# Tuning a nanobody against a SUEL-type lectin domain

The target is a SUEL-type lectin domain-containing protein from Poeciliinae.

Target sequence: SSPTIRSVVACEESMAGLVCAENEPITVISATYGRSDQTTCSNGIPDDQTKNTDCAMKTNLVVQRIRRCEGQFLCPVFVSSSVFGDPCVGTYKYLEVKYICECE

Starting nanobody, numbered sequentially rather than by an antibody scheme: QVQLQESGGGSVQAGGSLRLSCVASGSIDNIYFYDWYRQAPGKQRELVAGIFKDDSTDYGDFVKGRFTISRDNAKNTVYLQMDSLKPEDTAVYYCAAHSVLREGEFAPYWGHGTQVTVSS

A model of the two together, with the target as the first chain:
């Protein structure tokens, strides 16, 4: 069967969770911390904090913390500029992770 | 529910050492990983160190080998050993625990913080 790419988005100061069924370990496809559109994580956020959509970062800790999810079935990640650094001060940011759940 | 109690903060001269402790109680079996954060006045909170279920660790870039996170599962305690302290390490240090409550439901828990002051 073909694996389905899953996506999780978690806003600044919240938890992201990668979830697969038991015996379907996580394989991470991509992870981006920042902002690439104006509508994701925008409810209740002032417009001047969502306008910069050219905001993306991969840091050592983004890579390390997200890659720890590889091979697990359940993987929480705390999303915050306090963990990842702040690529764009004044922009409300989020983490987007794409992954698959795949049997061996 | 998880409760976290930090201790071990205080004042020390530059070049000195301190060991912080964080005792966890409550639903501790649900904790997936622990972090230490710090926040200096007028600065944003920043990650100091994390320790995960498999005892692997990571550190903020500013640590540069000076601090070591560890834990004692028998005492439900996480430690931060801080060596070669510098005045810029002055901050309130917070313990955090990141729990899985049930499939798809996660919660962070925070301690109250302990002050570390490093004099030149």
């Amino acid at each position: 069967s073909s694996p389905t790419i899953r996506s999780v988005v978690a806003c600044e100061e919240s938890m992201a969770g990668l979830v697969c069924a038991e015996n379907e370990p996580i394989t991470v496809i991509s992870a981006t911390y920042g902002r690439s559109d104006q509508t994701t994580c925008s409810n209740g956020i002032p417009d001047d904090q969502t306008k910069n959509t050219d905001c993306a970062m991969k840091t050592n800790l983004v890579v390390q913390r997200i890659r720890r999810c590889e091979g697990q079935f359940l993987c929480p990640v705390f999303v915050s500029s306090s963990v990842f650094g702040d690529p764009c001060v004044g922009t409300y940011k989020y983490l987007e992770v794409k992954y698959i759940c795949e049997c061996e | 529910q998880v409760q976290l109690q930090e201790s071990g903060g205080g004042s020390v001269q530059a070049g000195g050492s301190l060991r912080l402790s964080c005792v966890a109680s409550g639903s501790i079996d649900n904790i997936y990983f622990y972090d230490w954060y710090r926040q200096a006045p007028g600065k944003q909170r920043e990650l100091v160190a994390g320790i995960f279920k498999d005892d692997s660790t990571d550190y903020g870039d500013f640590v540069k080998g000076r601090f070591t996170i560890s834990r004692d599962n028998a005492k439900n305690t996480v430690y931060l050993q801080m060596d070669s302290l510098k005045p810029e390490d002055t901050a309130v240090y917070y313990c955090a625990a990141h729990s899985v409550l049930r499939e798809g439901e996660f919660a962070p828990y925070w301690g109250h913080g302990t002050q570390v002051t490093v004099s030149s």

All structures and outcomes here are computed predictions, unverified by experiment.

## 1. F52L and V100L

The binder's F52, in CDR2, lies against the target's helical R65 and R68, while V100, in CDR3, touches target L74. With leucine at both positions, predicted affinity falls sharply. No reliable binding mode emerges to explain why, and the starting sequence remains the working design.

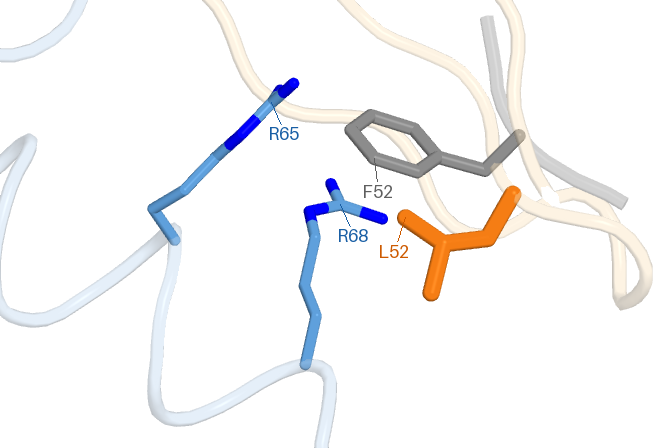
F52L beside target R65 and R68, with the old side chain gray, the new one orange and target residues blue. Only one of the repeated predictions is pictured each time, with dashes for its possible hydrogen bonds; the discussion ignores those that don't recur across predictions.

## 2. Y32W, D35Y, D58S and F106Q

In CDR1, Y32 hydrogen-bonds to target Q72 and D35 forms a salt bridge with target R65. CDR2's D58 pairs with target R65 and R68, and CDR3's F106 covers target M15, G17, L74 and P76. We'd expect this variant to bind far more weakly than the working design. Its placement is uncertain, plausibly because it removes complementary charges and puts a polar amide on a greasy patch.

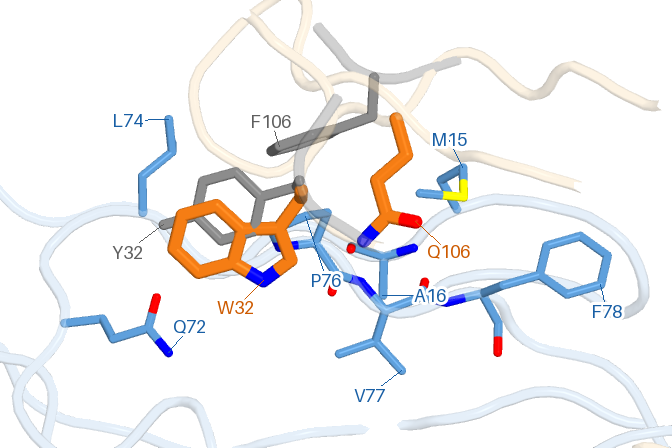
F106Q and Y32W, overlaid on the earlier pose near target M15, Q72 and P76.

## 3. D54Y and F106L

The binder's D54 only grazes target R68, whereas its F106 spreads across the target's strands. The model suggests these mutations leave affinity much lower. There is no dependable complex to inspect, but leucine may cover the strands less fully in this orientation, or tyrosine may crowd CDR2.

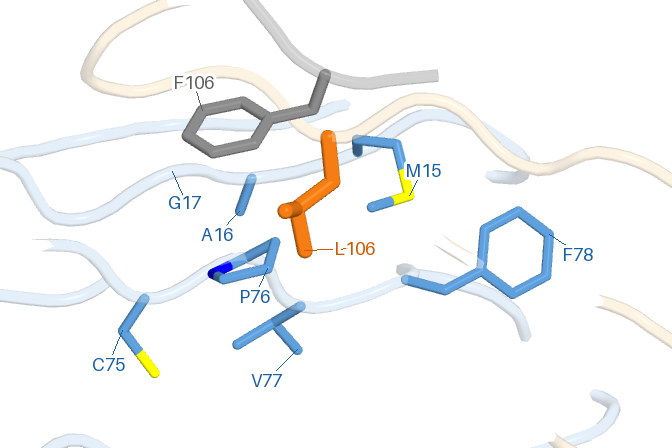
F106L, overlaid on the earlier pose near target M15, G17 and P76.

## 4. Y32L, D35F, S56K and G104N

Binder residues Y32, D35 and S56 make polar contacts with target Q72, R65 and R68, respectively, and G104 skims target V19 and L74. Were the binder to take on these mutations, the expected result would be a large loss of binding. No clear pose appears. Dropping an acid and adding lysine near arginines probably makes a poor charge match.

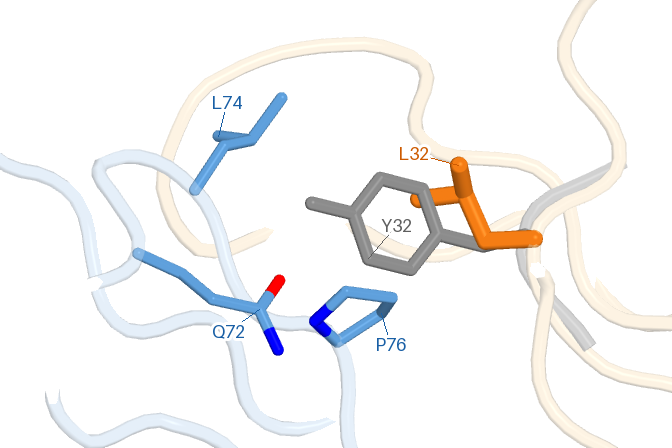
Y32L, overlaid on the earlier pose near target Q72, L74 and P76.

## 5. Y32F, F33G, H98I and P108L

Y32 and F33 both rest on target P76. In CDR3, H98 touches target M15 and F78, and P108 touches M15. This variant is predicted to engage the target far more strongly, and it becomes the working design.

F32 keeps target P76 but gives up the hydrogen bond to Q72, while G33 makes no lasting contact. I98 meets target M15 and P76, and L108 reaches target F78. Greasier side chains likely suit this nonpolar face, though no single mutation can take the credit.

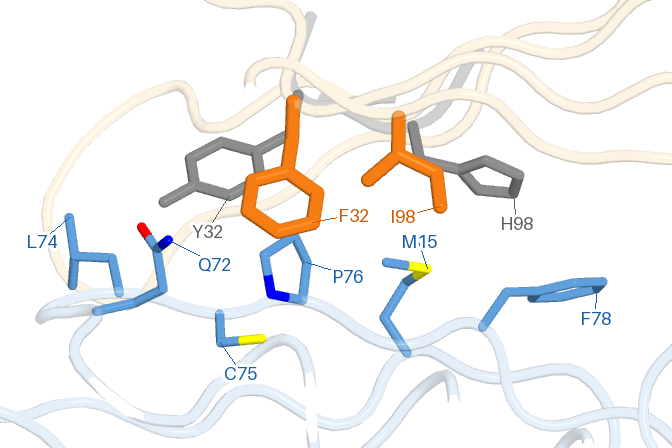
Y32F and H98I beside target M15, Q72, P76 and F78.

## 6. D35G, F52A, Y59F and F106L

D35 and F52 face the target's arginines, Y59 brushes target L61, and F106 now sits on target G17 and P76. The modelled effect is to leave binding about as it is, so the working design stays.

The binder docks differently, however, with A52 on target P76, L106 on target G17 and V19, and G35 and F59 making only glancing contact. The new orientation may compensate for the lost salt bridge.

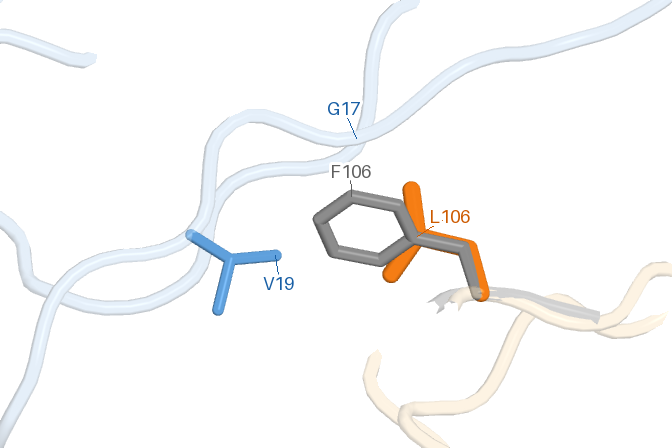
F106L beside target G17 and V19, with the old binder overlaid on the new pose.

## 7. F52L and V100L

The pair from variant 1 returns on the current background, where F52 leans on target R65 and R68, and V100 on target P76. With these mutations, predicted affinity rises, and both are carried forward.

L52 spans target R68 and P76, and L100 meets target L74. The binder's F32 also gains L74 and its L108 gains target M15, although hydrogen bonds to target S81 and R68 disappear. The leucines seem to fit only alongside the mutations from variant 5, so a mutation's value can depend on its background.

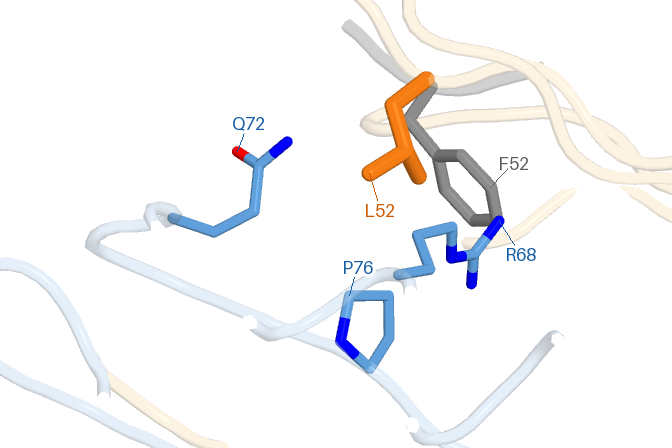
F52L beside target R68, Q72 and P76, with the old binder overlaid on the new pose.

## 8. G50P and D58T

CDR2's G50 lies just within reach of target R65 and R68, the salt-bridge partners of binder D58. We'd expect much weaker binding for this variant. P50 touches R68, but T58 loses hold of the target, and the unchanged D35 loses its bridge to R65. Disrupted charge pairing is the likely cost.

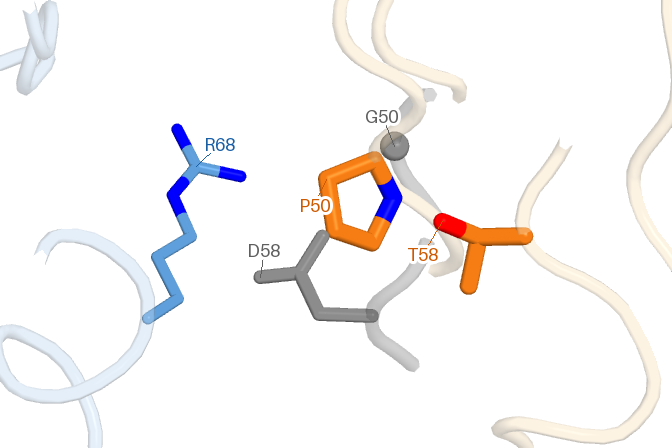
D58T and G50P beside target R68, with the old binder overlaid on the new pose.

## 9. F32A, L52Y, G104R and F106I

F32, L52 and F106 gather around target P76, while G104 hovers by target V19. The model suggests these mutations leave affinity far lower. It offers no trustworthy pose, but removing the rings at 32 and 106 could uncover the hydrophobic patch.

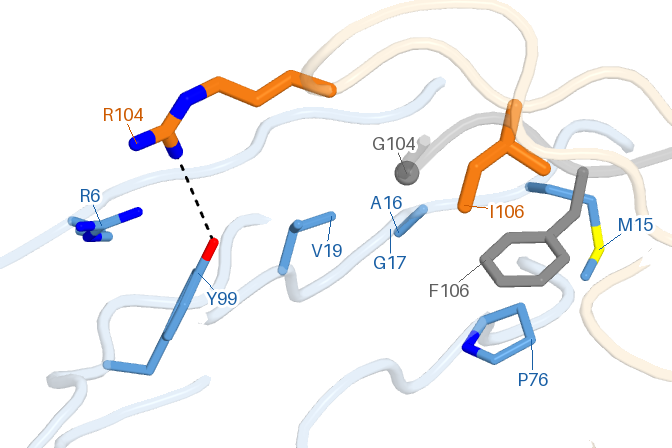
F106I and G104R beside target M15, G17, V19 and P76.

## 10. N30G, S56I, S99V and E103R

The binder's N30 and S99 have no persistent contacts, S56 now hydrogen-bonds to target Q72, and E103 touches target V19. Adopting these mutations would bring little predicted change, and they are not kept.

I56 trades the hydrogen bond for packing against Q72, while R103 keeps V19 and hydrogen-bonds to the backbone of target C20. These positions look tolerant, though gains and losses may cancel.

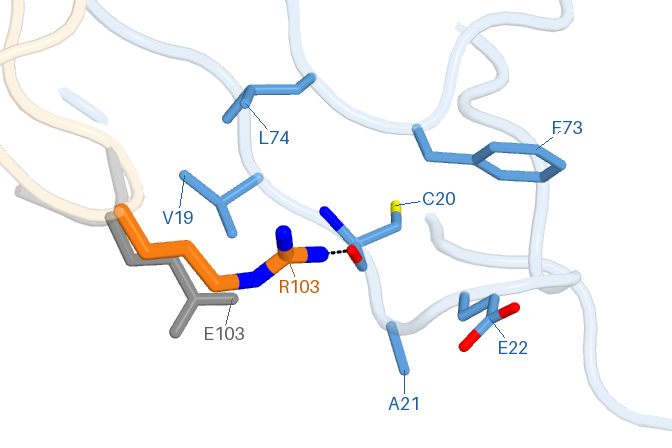
E103R beside target V19 and C20.

## 11. G50Y and D58E

G50 sits close to the target's arginines, and D58 pairs with them while touching target Q64. This variant is predicted to engage the target much less strongly than the working design.

E58 bridges to target R65 but not R68, Y50 hardly makes contact, and binder D35 loses its salt bridge. Keeping the charge is apparently not enough: the longer acid or the bulky ring may spoil the geometry.

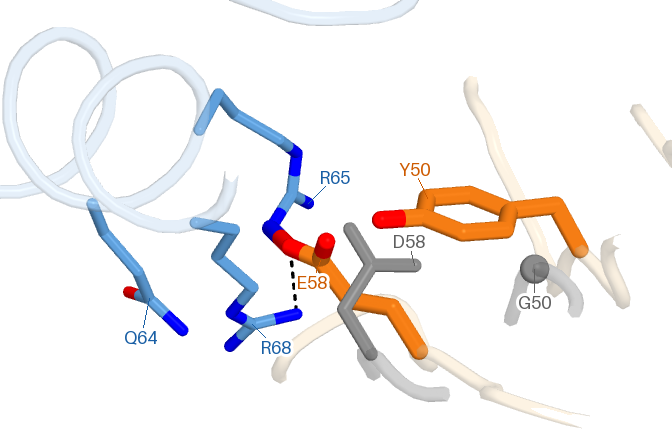
D58E and G50Y beside target Q64, R65 and R68.

## 12. G50Q, D58R, Y59H and F106M

G50, D58 and Y59 face the helix carrying target Q64, R65 and R68, while F106 lies across the strands. The computed effect is to weaken binding severely. No convincing complex forms, and repulsion between the new R58 and the target's arginines is one plausible cause.

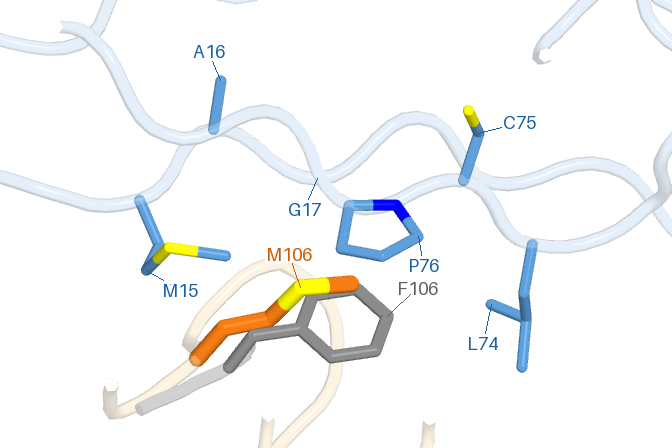
F106M, overlaid on the earlier pose near target M15, L74 and P76.

## 13. G50L, D54S, E103R and F106M

G50 skirts the target's arginines, D54 brushes target Q72, and E103 and F106 rest on the strands. With these mutations, predicted affinity drops steeply, leaving the pose unresolved. Since E103R is tolerated in variant 10, added bulk at 50 or the lost ring at 106 seem likelier causes.

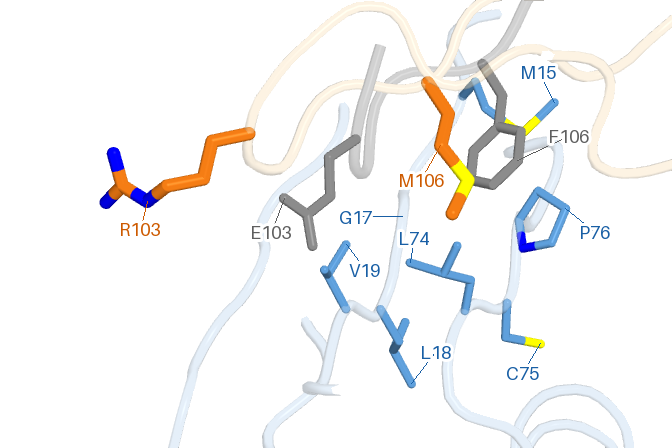
F106M and E103R beside target M15, G17, V19 and P76.

## 14. D35W, L52R, D54Y and Y59F

D35 pairs with target R65, L52 touches target R68 and P76, and the binder's D54 and Y59 sit at the rim. We'd expect far weaker binding here. The docking is uncertain, but removing acids and adding arginine probably works against the positively charged helix.

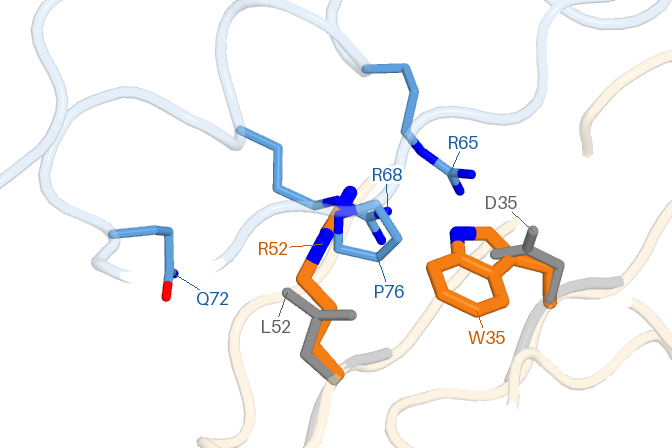
L52R and D35W, overlaid on the earlier pose near target R65, R68 and P76.

## 15. F32V, D35E, D58E and F106D

The binder's F32 and F106 share target L74 and P76, while its aspartates hold the arginines. The model suggests these mutations leave affinity much lower, and it cannot place the binder reliably. Burying a charge at 106 is probably costly, so the longer acids cannot be judged separately.

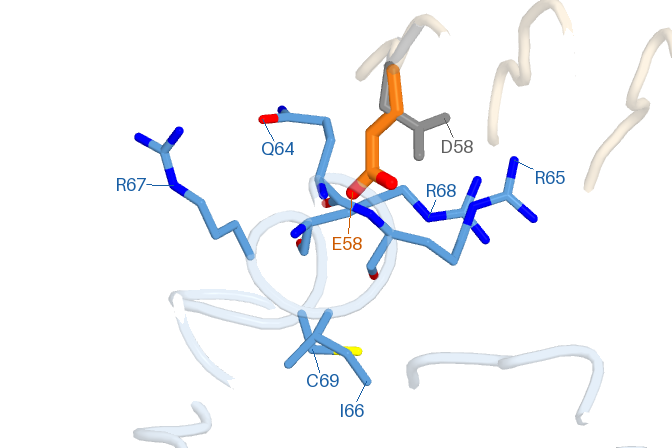
D58E, overlaid on the earlier pose near target Q64, R65 and R68.

## 16. F32R, L52F, D55G and E103R

F32 and L52 flank target P76, E103 meets target V19, and binder D55 has no regular partner. Were the binder to take on this set, the predicted result would be a loss of binding.

R32 scarcely reaches target L74 and P76, and F52 keeps target R68 but loses P76. R103 again bonds to the backbone of target C20, which apparently cannot offset the thinner hydrophobic packing.

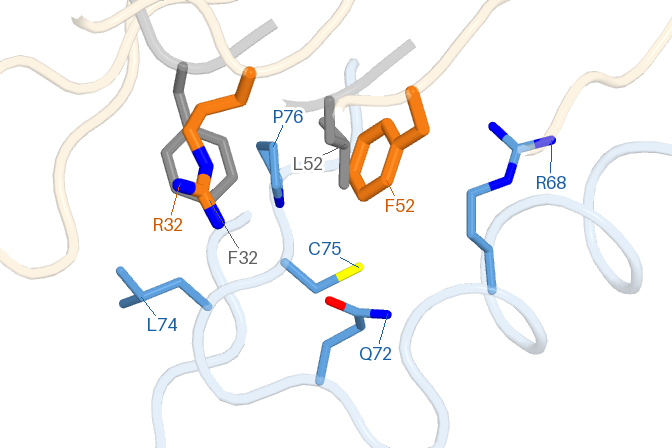
L52F and F32R beside target R68, L74 and P76.

## 17. G50S, L52I, D58N and I98S

G50, L52 and D58 cluster around target R68, and I98 touches target P76. This variant is expected to engage the target far less strongly.

S50 hydrogen-bonds to R68 and S98 still touches P76, but I52 and N58 only skim the surface, and binder D35 loses target R65. Asparagine resembles aspartate without the charge, so the missing salt bridges are a likely cause.

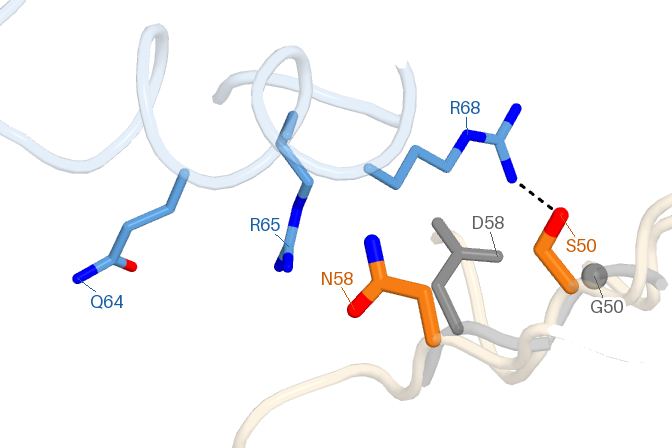
D58N and G50S beside target Q64, R65 and R68.

## 18. D35S, G50A, D58I and Y59W

D35 and D58 supply the salt bridges to the target's helix, which G50 and Y59 touch lightly. What these mutations do to predicted binding is weaken it greatly. No settled pose emerges, probably in part because the arginines lose their acidic partners.

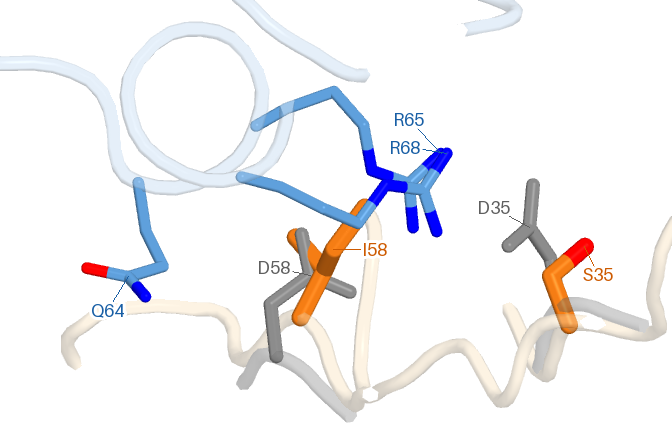
D58I and D35S, overlaid on the earlier pose near target Q64, R65 and R68.

## What this target wants

The best design is variant 7, which carries Y32F, F33G, F52L, H98I, V100L and P108L and is predicted to bind far better than the starting nanobody.

Final sequence: QVQLQESGGGSVQAGGSLRLSCVASGSIDNIFGYDWYRQAPGKQRELVAGILKDDSTDYGDFVKGRFTISRDNAKNTVYLQMDSLKPEDTAVYYCAAISLLREGEFALYWGHGTQVTVSS

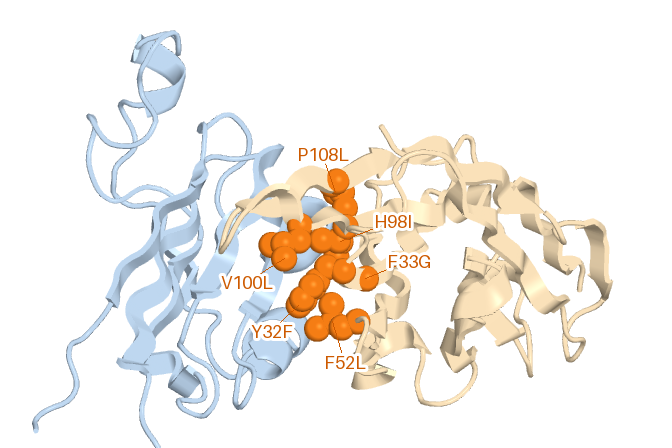
The final complex, with the target pale blue, the binder pale orange and side chains that differ from the start as orange spheres.

The predictions favor hydrophobic cover for target M15, L74, P76 and F78. The binder supplies it with phenylalanines at 32 and 106, isoleucine at 98 and leucines at 52, 100 and 108, although the leucines at 52 and 100 help only after the CDR1 and CDR3 mutations of variant 5.

Opposite target R65 and R68, they favor aspartates at binder positions 35 and 58, with glycine at 50. Every variant that alters 50 or 58 fares much worse, though neither is ever changed alone. The unmutated framework also contributes: R45 pairs with target E13, L47 makes a backbone hydrogen bond with target S82, and Y37 and W110 lean on target F78.

The predictions argue against bulk at 50, lost acids or added positive charge near the arginines, and polar or charged replacements for F32 and F106. Replacing D35 or F106 is tolerated only in a variant that docks differently. Positions 30, 56, 99 and 103 appear to offer the most freedom.